User: The target is a HicB family antitoxin of a type II toxin-antitoxin system from Erysipelotrichaceae.

Target sequence: MATYPVVVTKEGRMFVVLFPDFNGMSAFGETFEKALDKGADALKATLRLLKRDGEKFPRASDAKRLDLVKILRERSLNPAQETRITAISVDVDS

Starting nanobody, numbered sequentially: QVQLVESGGSLVQPGGSLRLSCAASGRLFGIAAMGWFRQAPGKEREFVAAINWSGDSTNYADSAKGRFTLSRDNTKNTVYLQMNSLKPDDTAVYYCAAILGFEVTPLKVPYAYWGQGTQVTVSS

All structures and binding effects here are computed, and none has been tested experimentally.

The first round changes the binder's phenylalanine 102 to tyrosine and valine 104 to leucine. What happens?

Advisor: In CDR3, Phe102 rests against the target's Ala42 and Ala45, while Val104 grazes its Phe28. The pair is predicted to be severely damaging. No reliable binding arrangement emerges, and neither substitution can be blamed individually.

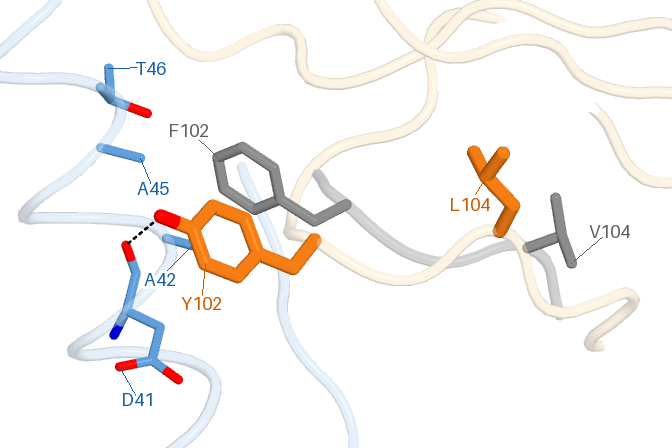
Phenylalanine 102 to tyrosine and valine 104 to leucine near Ala42 and Ala45, with old side chains gray, new ones orange and target residues blue. Dashes in these pictures mark polar contacts in a single prediction; only those that persist from model to model count as bonds in the text.

User: What about proline 110 to alanine?

Advisor: This CDR3 proline lies against the target's Val16 and Phe28 and makes a backbone hydrogen bond to its Ser26. The modelled interface deteriorates sharply, leaving the nanobody's placement uncertain. Alanine probably gives up both nonpolar contact and the ring's restraint on the loop.

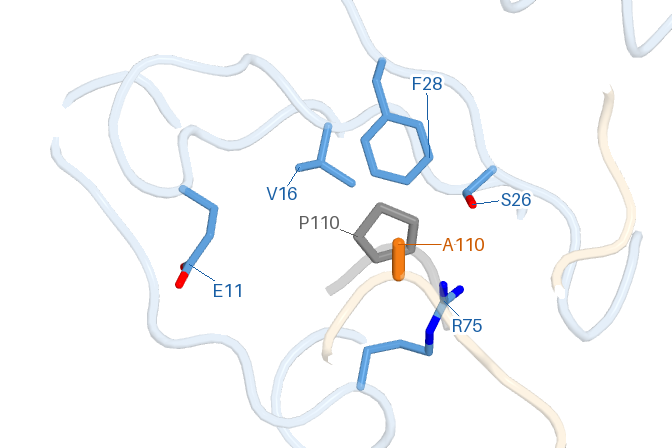
Proline 110 to alanine, with the target's Val16, Ser26 and Phe28.

User: And alanine 112 to glutamine?

Advisor: Ala112, also in CDR3, sits against the target's Gly24. The variant is predicted to bind far more weakly and has no dependable docking position. Such a close approach may leave room only for a small side chain.

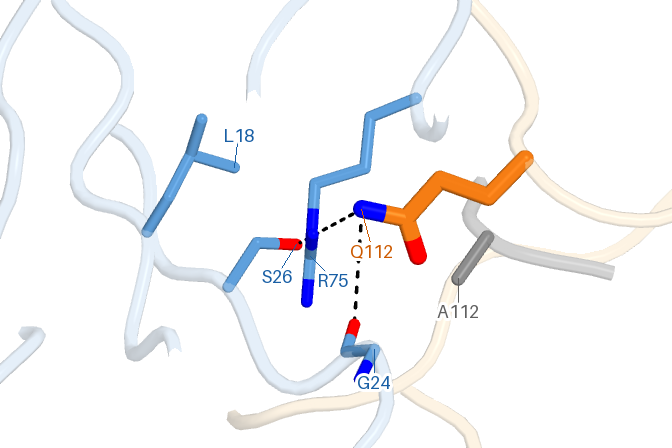
Alanine 112 to glutamine, near the target's Gly24.

User: How does tyrosine 111 to leucine fare?

Advisor: Its neighbor Tyr111 only brushes the target's Arg75. Leucine is predicted to diminish binding greatly, with no convincing complex. That faint contact does not explain the loss, though the tyrosine might support the loop's shape.

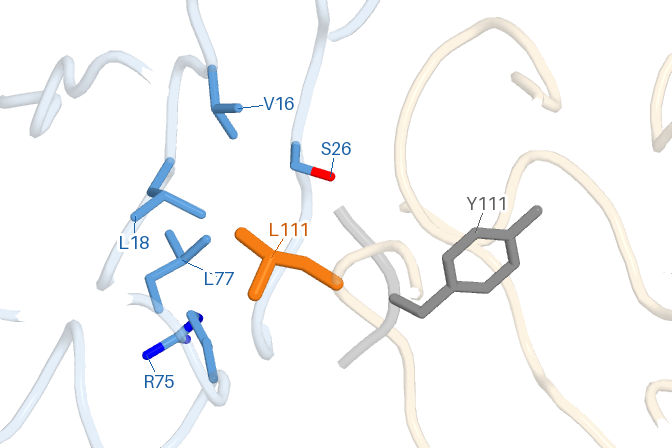
Tyrosine 111 to leucine, with the target's Leu18, Arg75 and Leu77.

User: In CDR1, what about phenylalanine 29 to tryptophan with glycine 30 to phenylalanine?

Advisor: Phe29 lightly touches the target's Phe22 and Thr46, and Gly30 skims its Leu49. The modelled interface deteriorates badly, and the binding mode becomes unclear. Added bulk or lost glycine flexibility could be responsible, but the two substitutions cannot be separated.

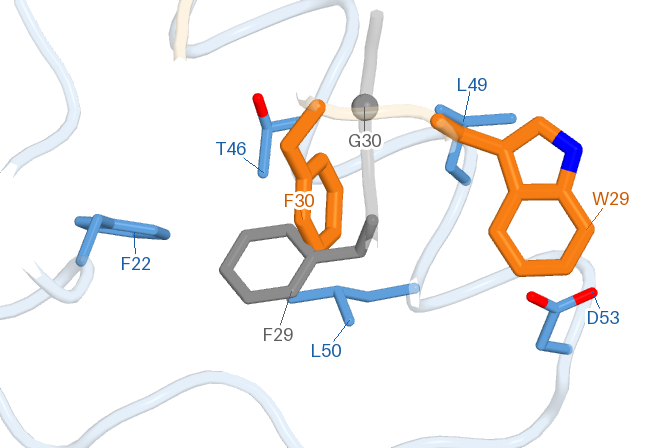
Phenylalanine 29 to tryptophan and glycine 30 to phenylalanine, near the target's Phe22, Thr46 and Leu49.

User: Back in CDR3, what does leucine 107 to histidine do?

Advisor: Leu107 nestles against the target's Glu11, Met14 and Phe28. Histidine is predicted to be highly damaging, with no trustworthy placement. A polar ring probably suits the greasy methionine and phenylalanine poorly.

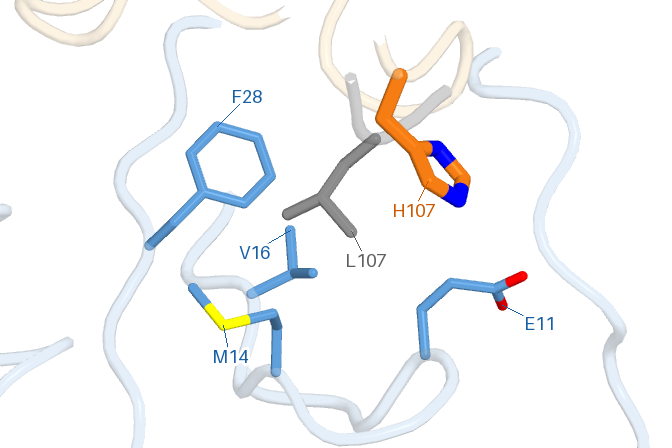
Leucine 107 to histidine, with the target's Glu11, Met14 and Phe28.

User: And valine 109 to arginine?

Advisor: The backbone of Val109 hydrogen-bonds to the target's Glu11 and Arg75, and the residue contacts Glu11, Val16 and Leu77. The variant is predicted to bind much more weakly, and its position is unresolved. A long, charged side chain probably fits badly in this partly nonpolar niche beside Arg75.

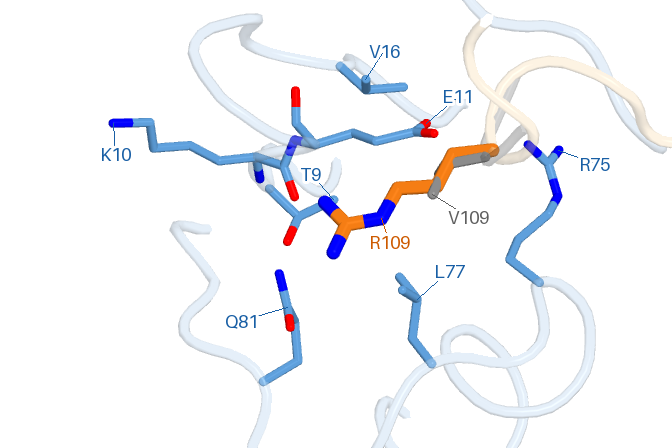
Valine 109 to arginine, overlaid on the earlier pose near the target's Glu11, Val16, Arg75 and Leu77.

User: What about leucine 100 to asparagine?

Advisor: Leu100, in CDR3, leans on the target's Met25 and shares a backbone-to-backbone hydrogen bond with its Ser26. The substitution is predicted to boost binding, so this design becomes the current lead. Asn100 keeps those contacts and adds hydrogen bonds to the backbone of the target's Phe22 and Asn23. Its amide probably satisfies polar groups in that loop which leucine cannot.

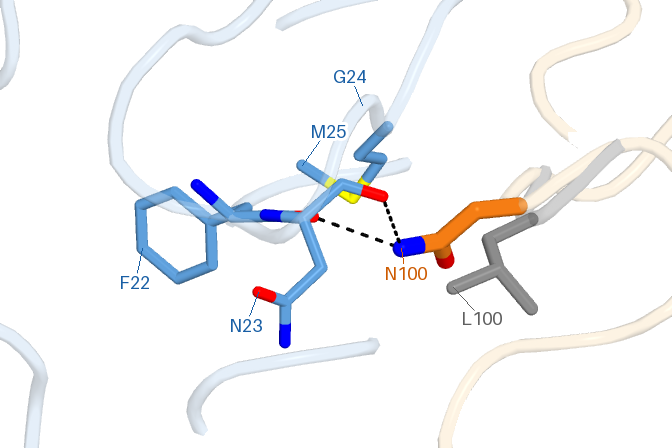
Leucine 100 to asparagine, with the target's Phe22, Asn23 and Met25.

User: From there, what about asparagine 100 to proline with tyrosine 113 to histidine?

Advisor: Asn100 makes the contacts just described, and Tyr113, late in CDR3, hydrogen-bonds to the backbone of the target's Asn23. This pair is predicted to bind more weakly than the current lead. Pro100 touches Gly24 and Met25 and keeps the Ser26 bond, but loses the bonds to Phe22 and Asn23. His113 keeps its hydrogen bond and also presses on Asn23, while the binder's Phe29 settles against Phe22. Losing the asparagine's bonds is a plausible cause, although neither substitution is isolated.

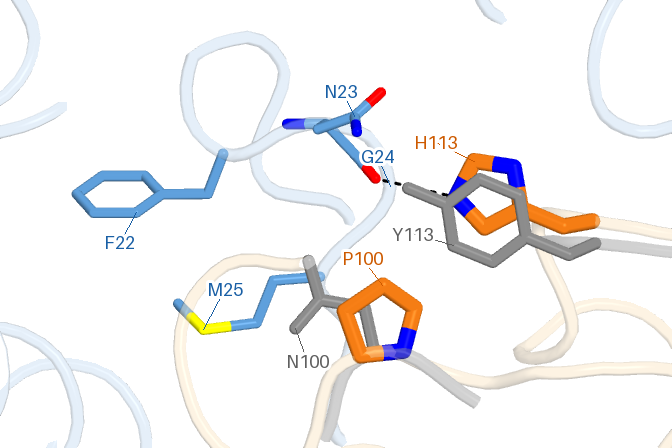
Asparagine 100 to proline and tyrosine 113 to histidine, beside the target's Phe22 through Met25.

User: How about proline 110 to leucine?

Advisor: Pro110 still contacts the target's Val16, Phe28 and Ser26. The modelled interface deteriorates drastically, leaving no credible arrangement. With smaller and larger nonpolar replacements both faring poorly, proline's particular shape and rigidity seem to matter.

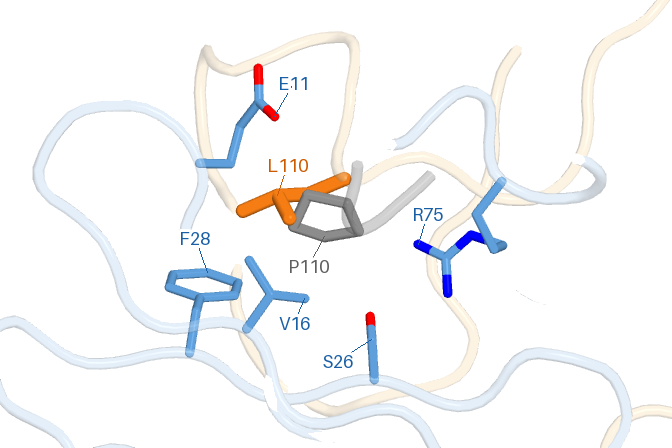
Proline 110 to leucine, with the target's Val16, Ser26 and Phe28.

User: And valine 109 to proline with tyrosine 111 to serine?

Advisor: Val109 retains its backbone bonds and its packing, which now includes the target's Arg75, and Tyr111 just reaches that arginine. Together the substitutions are predicted to diminish binding severely, with no settled binding mode. Proline removes a backbone hydrogen donor and serine removes an aromatic ring, so either could be responsible.

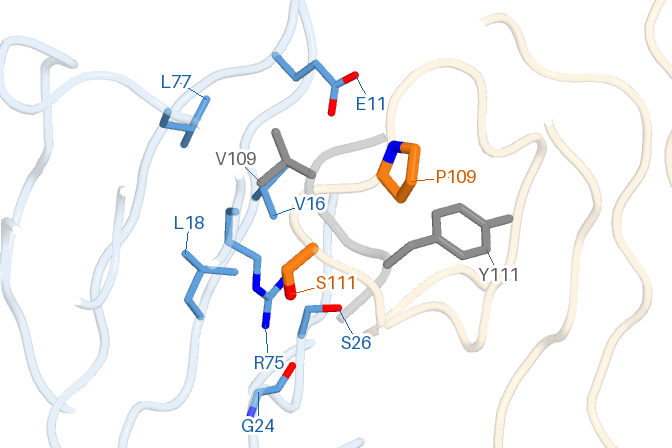
Valine 109 to proline and tyrosine 111 to serine, overlaid on the earlier pose near the target's Glu11, Val16 and Arg75.

User: What does phenylalanine 102 to leucine do?

Advisor: Phe102 covers the target's helical Ala42 and Ala45. Leucine is predicted to be tolerated, with essentially no change, and the current lead stays. Leu102 contacts Asp41 and Ala42 instead, suggesting that this surface does not require an aromatic ring.

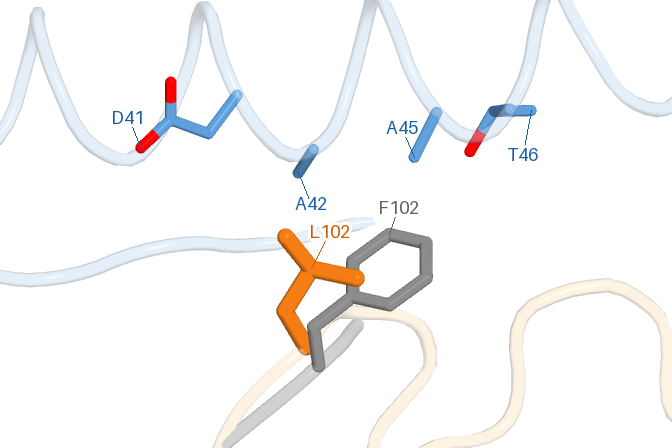
Phenylalanine 102 to leucine, with the target's Asp41, Ala42 and Ala45.

User: What about leucine 107 to aspartate?

Advisor: Leu107 remains against the target's Glu11, Met14 and Phe28. Aspartate is predicted to bind far more weakly, and the complex is poorly defined. Like histidine, it brings polarity to a largely greasy patch, and its charge may also repel Glu11.

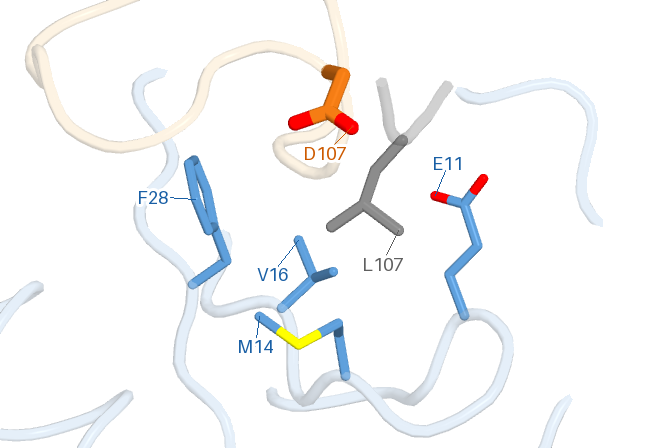
Leucine 107 to aspartate, overlaid on the earlier pose near the target's Glu11, Met14 and Phe28.

User: And tyrosine 111 to arginine?

Advisor: Tyr111 has only its marginal contact with the target's Arg75. The substitution is predicted to be very damaging and yields no reliable placement. Charge repulsion could contribute, but neutral leucine also fares badly, so a structural role for tyrosine fits better.

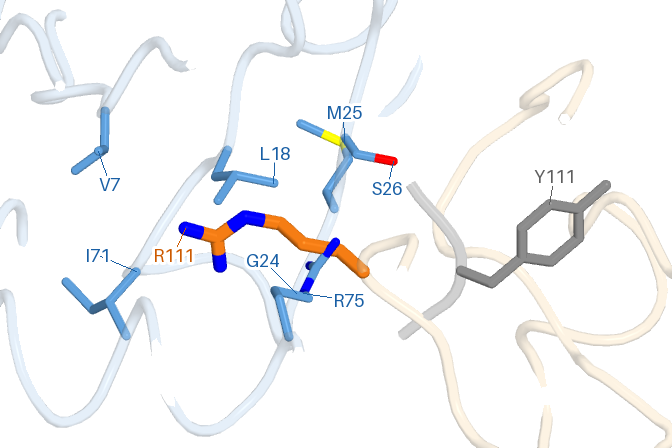
Tyrosine 111 to arginine, overlaid on the earlier pose near the target's Leu18, Ile71 and Arg75.

User: How does glutamate 103 to tyrosine fare?

Advisor: Glu103, in CDR3, lies against the target's Phe28 and forms a salt bridge with its Lys38. Tyrosine is predicted to diminish binding greatly, leaving the docking uncertain. A neutral ring cannot preserve the charge pair, which probably helps anchor the loop.

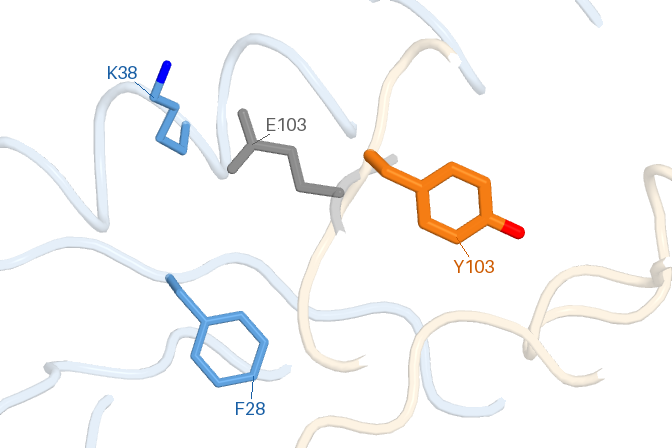
Glutamate 103 to tyrosine, with the target's Phe28 and Lys38.

User: What about phenylalanine 102 to tyrosine with tyrosine 113 to phenylalanine?

Advisor: Phe102 rests on the target's Ala42 and Ala45, and Tyr113 hydrogen-bonds to the backbone of its Asn23. The modelled interface improves, and both substitutions join Asn100 in the current lead. Tyr102 keeps the Ala42 contact and gains a hydrogen bond to the backbone of Lys38, presumably through its hydroxyl. Phe113 trades its hydrogen bond for packing against Asn23. Either could supply the gain. The first round's loss with Tyr102 may therefore reflect Leu104 or the different surrounding sequence.

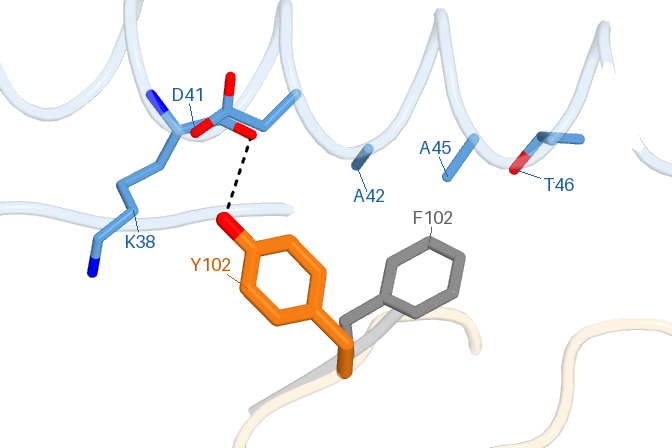
Phenylalanine 102 to tyrosine, with the target's Lys38, Ala42 and Ala45.

User: And phenylalanine 113 to proline?

Advisor: Phe113 lies against the target's Asn23. Proline is predicted to bind much more weakly, with no convincing arrangement. It removes the flat ring shared by tyrosine, histidine and phenylalanine, and may distort the base of CDR3.

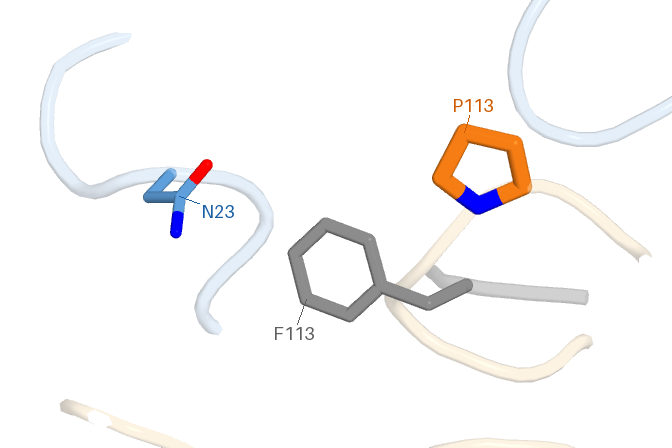
Phenylalanine 113 to proline, overlaid on the earlier pose beside the target's Asn23.

User: Which design is best overall?

Advisor: It combines leucine 100 to asparagine, phenylalanine 102 to tyrosine and tyrosine 113 to phenylalanine. It is predicted to bind much more tightly than the starting nanobody, although confidence in its modelled interface is only moderate.

Final sequence: QVQLVESGGSLVQPGGSLRLSCAASGRLFGIAAMGWFRQAPGKEREFVAAINWSGDSTNYADSAKGRFTLSRDNTKNTVYLQMNSLKPDDTAVYYCAAINGYEVTPLKVPYAFWGQGTQVTVSS

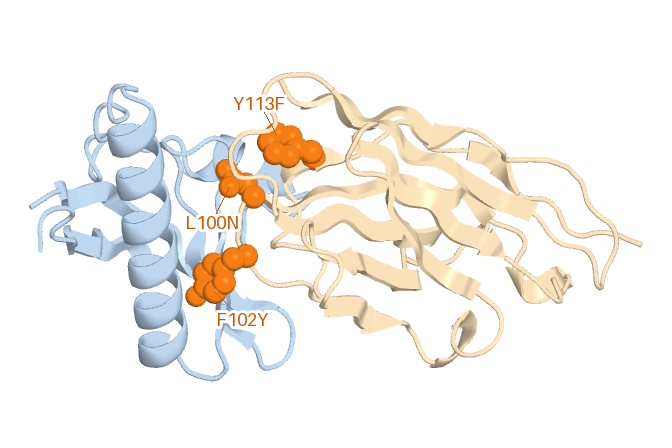
The final complex, with the target pale blue, the binder pale orange and side chains that differ from the start as orange spheres.

User: What does this target want from a binder?

Advisor: The predictions favor an interface carried by CDR3, with CDR1's Phe29 resting on the target's Leu49 and Leu50. The binder's nonpolar Leu107, Val109 and Pro110 cover the target's strand residues Met14, Val16 and Phe28, supported by backbone hydrogen bonds to Glu11, Ser26 and Arg75.

Around that core, they favor asparagine at binder position 100 to bond with the target's loop backbone, glutamate at 103 to pair with Lys38, tyrosine at 111 and a small residue at 112. Position 102 accepts leucine or phenylalanine, and the best design pairs tyrosine there with phenylalanine at 113.

They disfavor polar or charged side chains at 107 and 109, replacing Pro110, losing the salt bridge, proline at 113 and enlarging 29 and 30 together. Even a residue with little target contact, such as Tyr111, is best kept.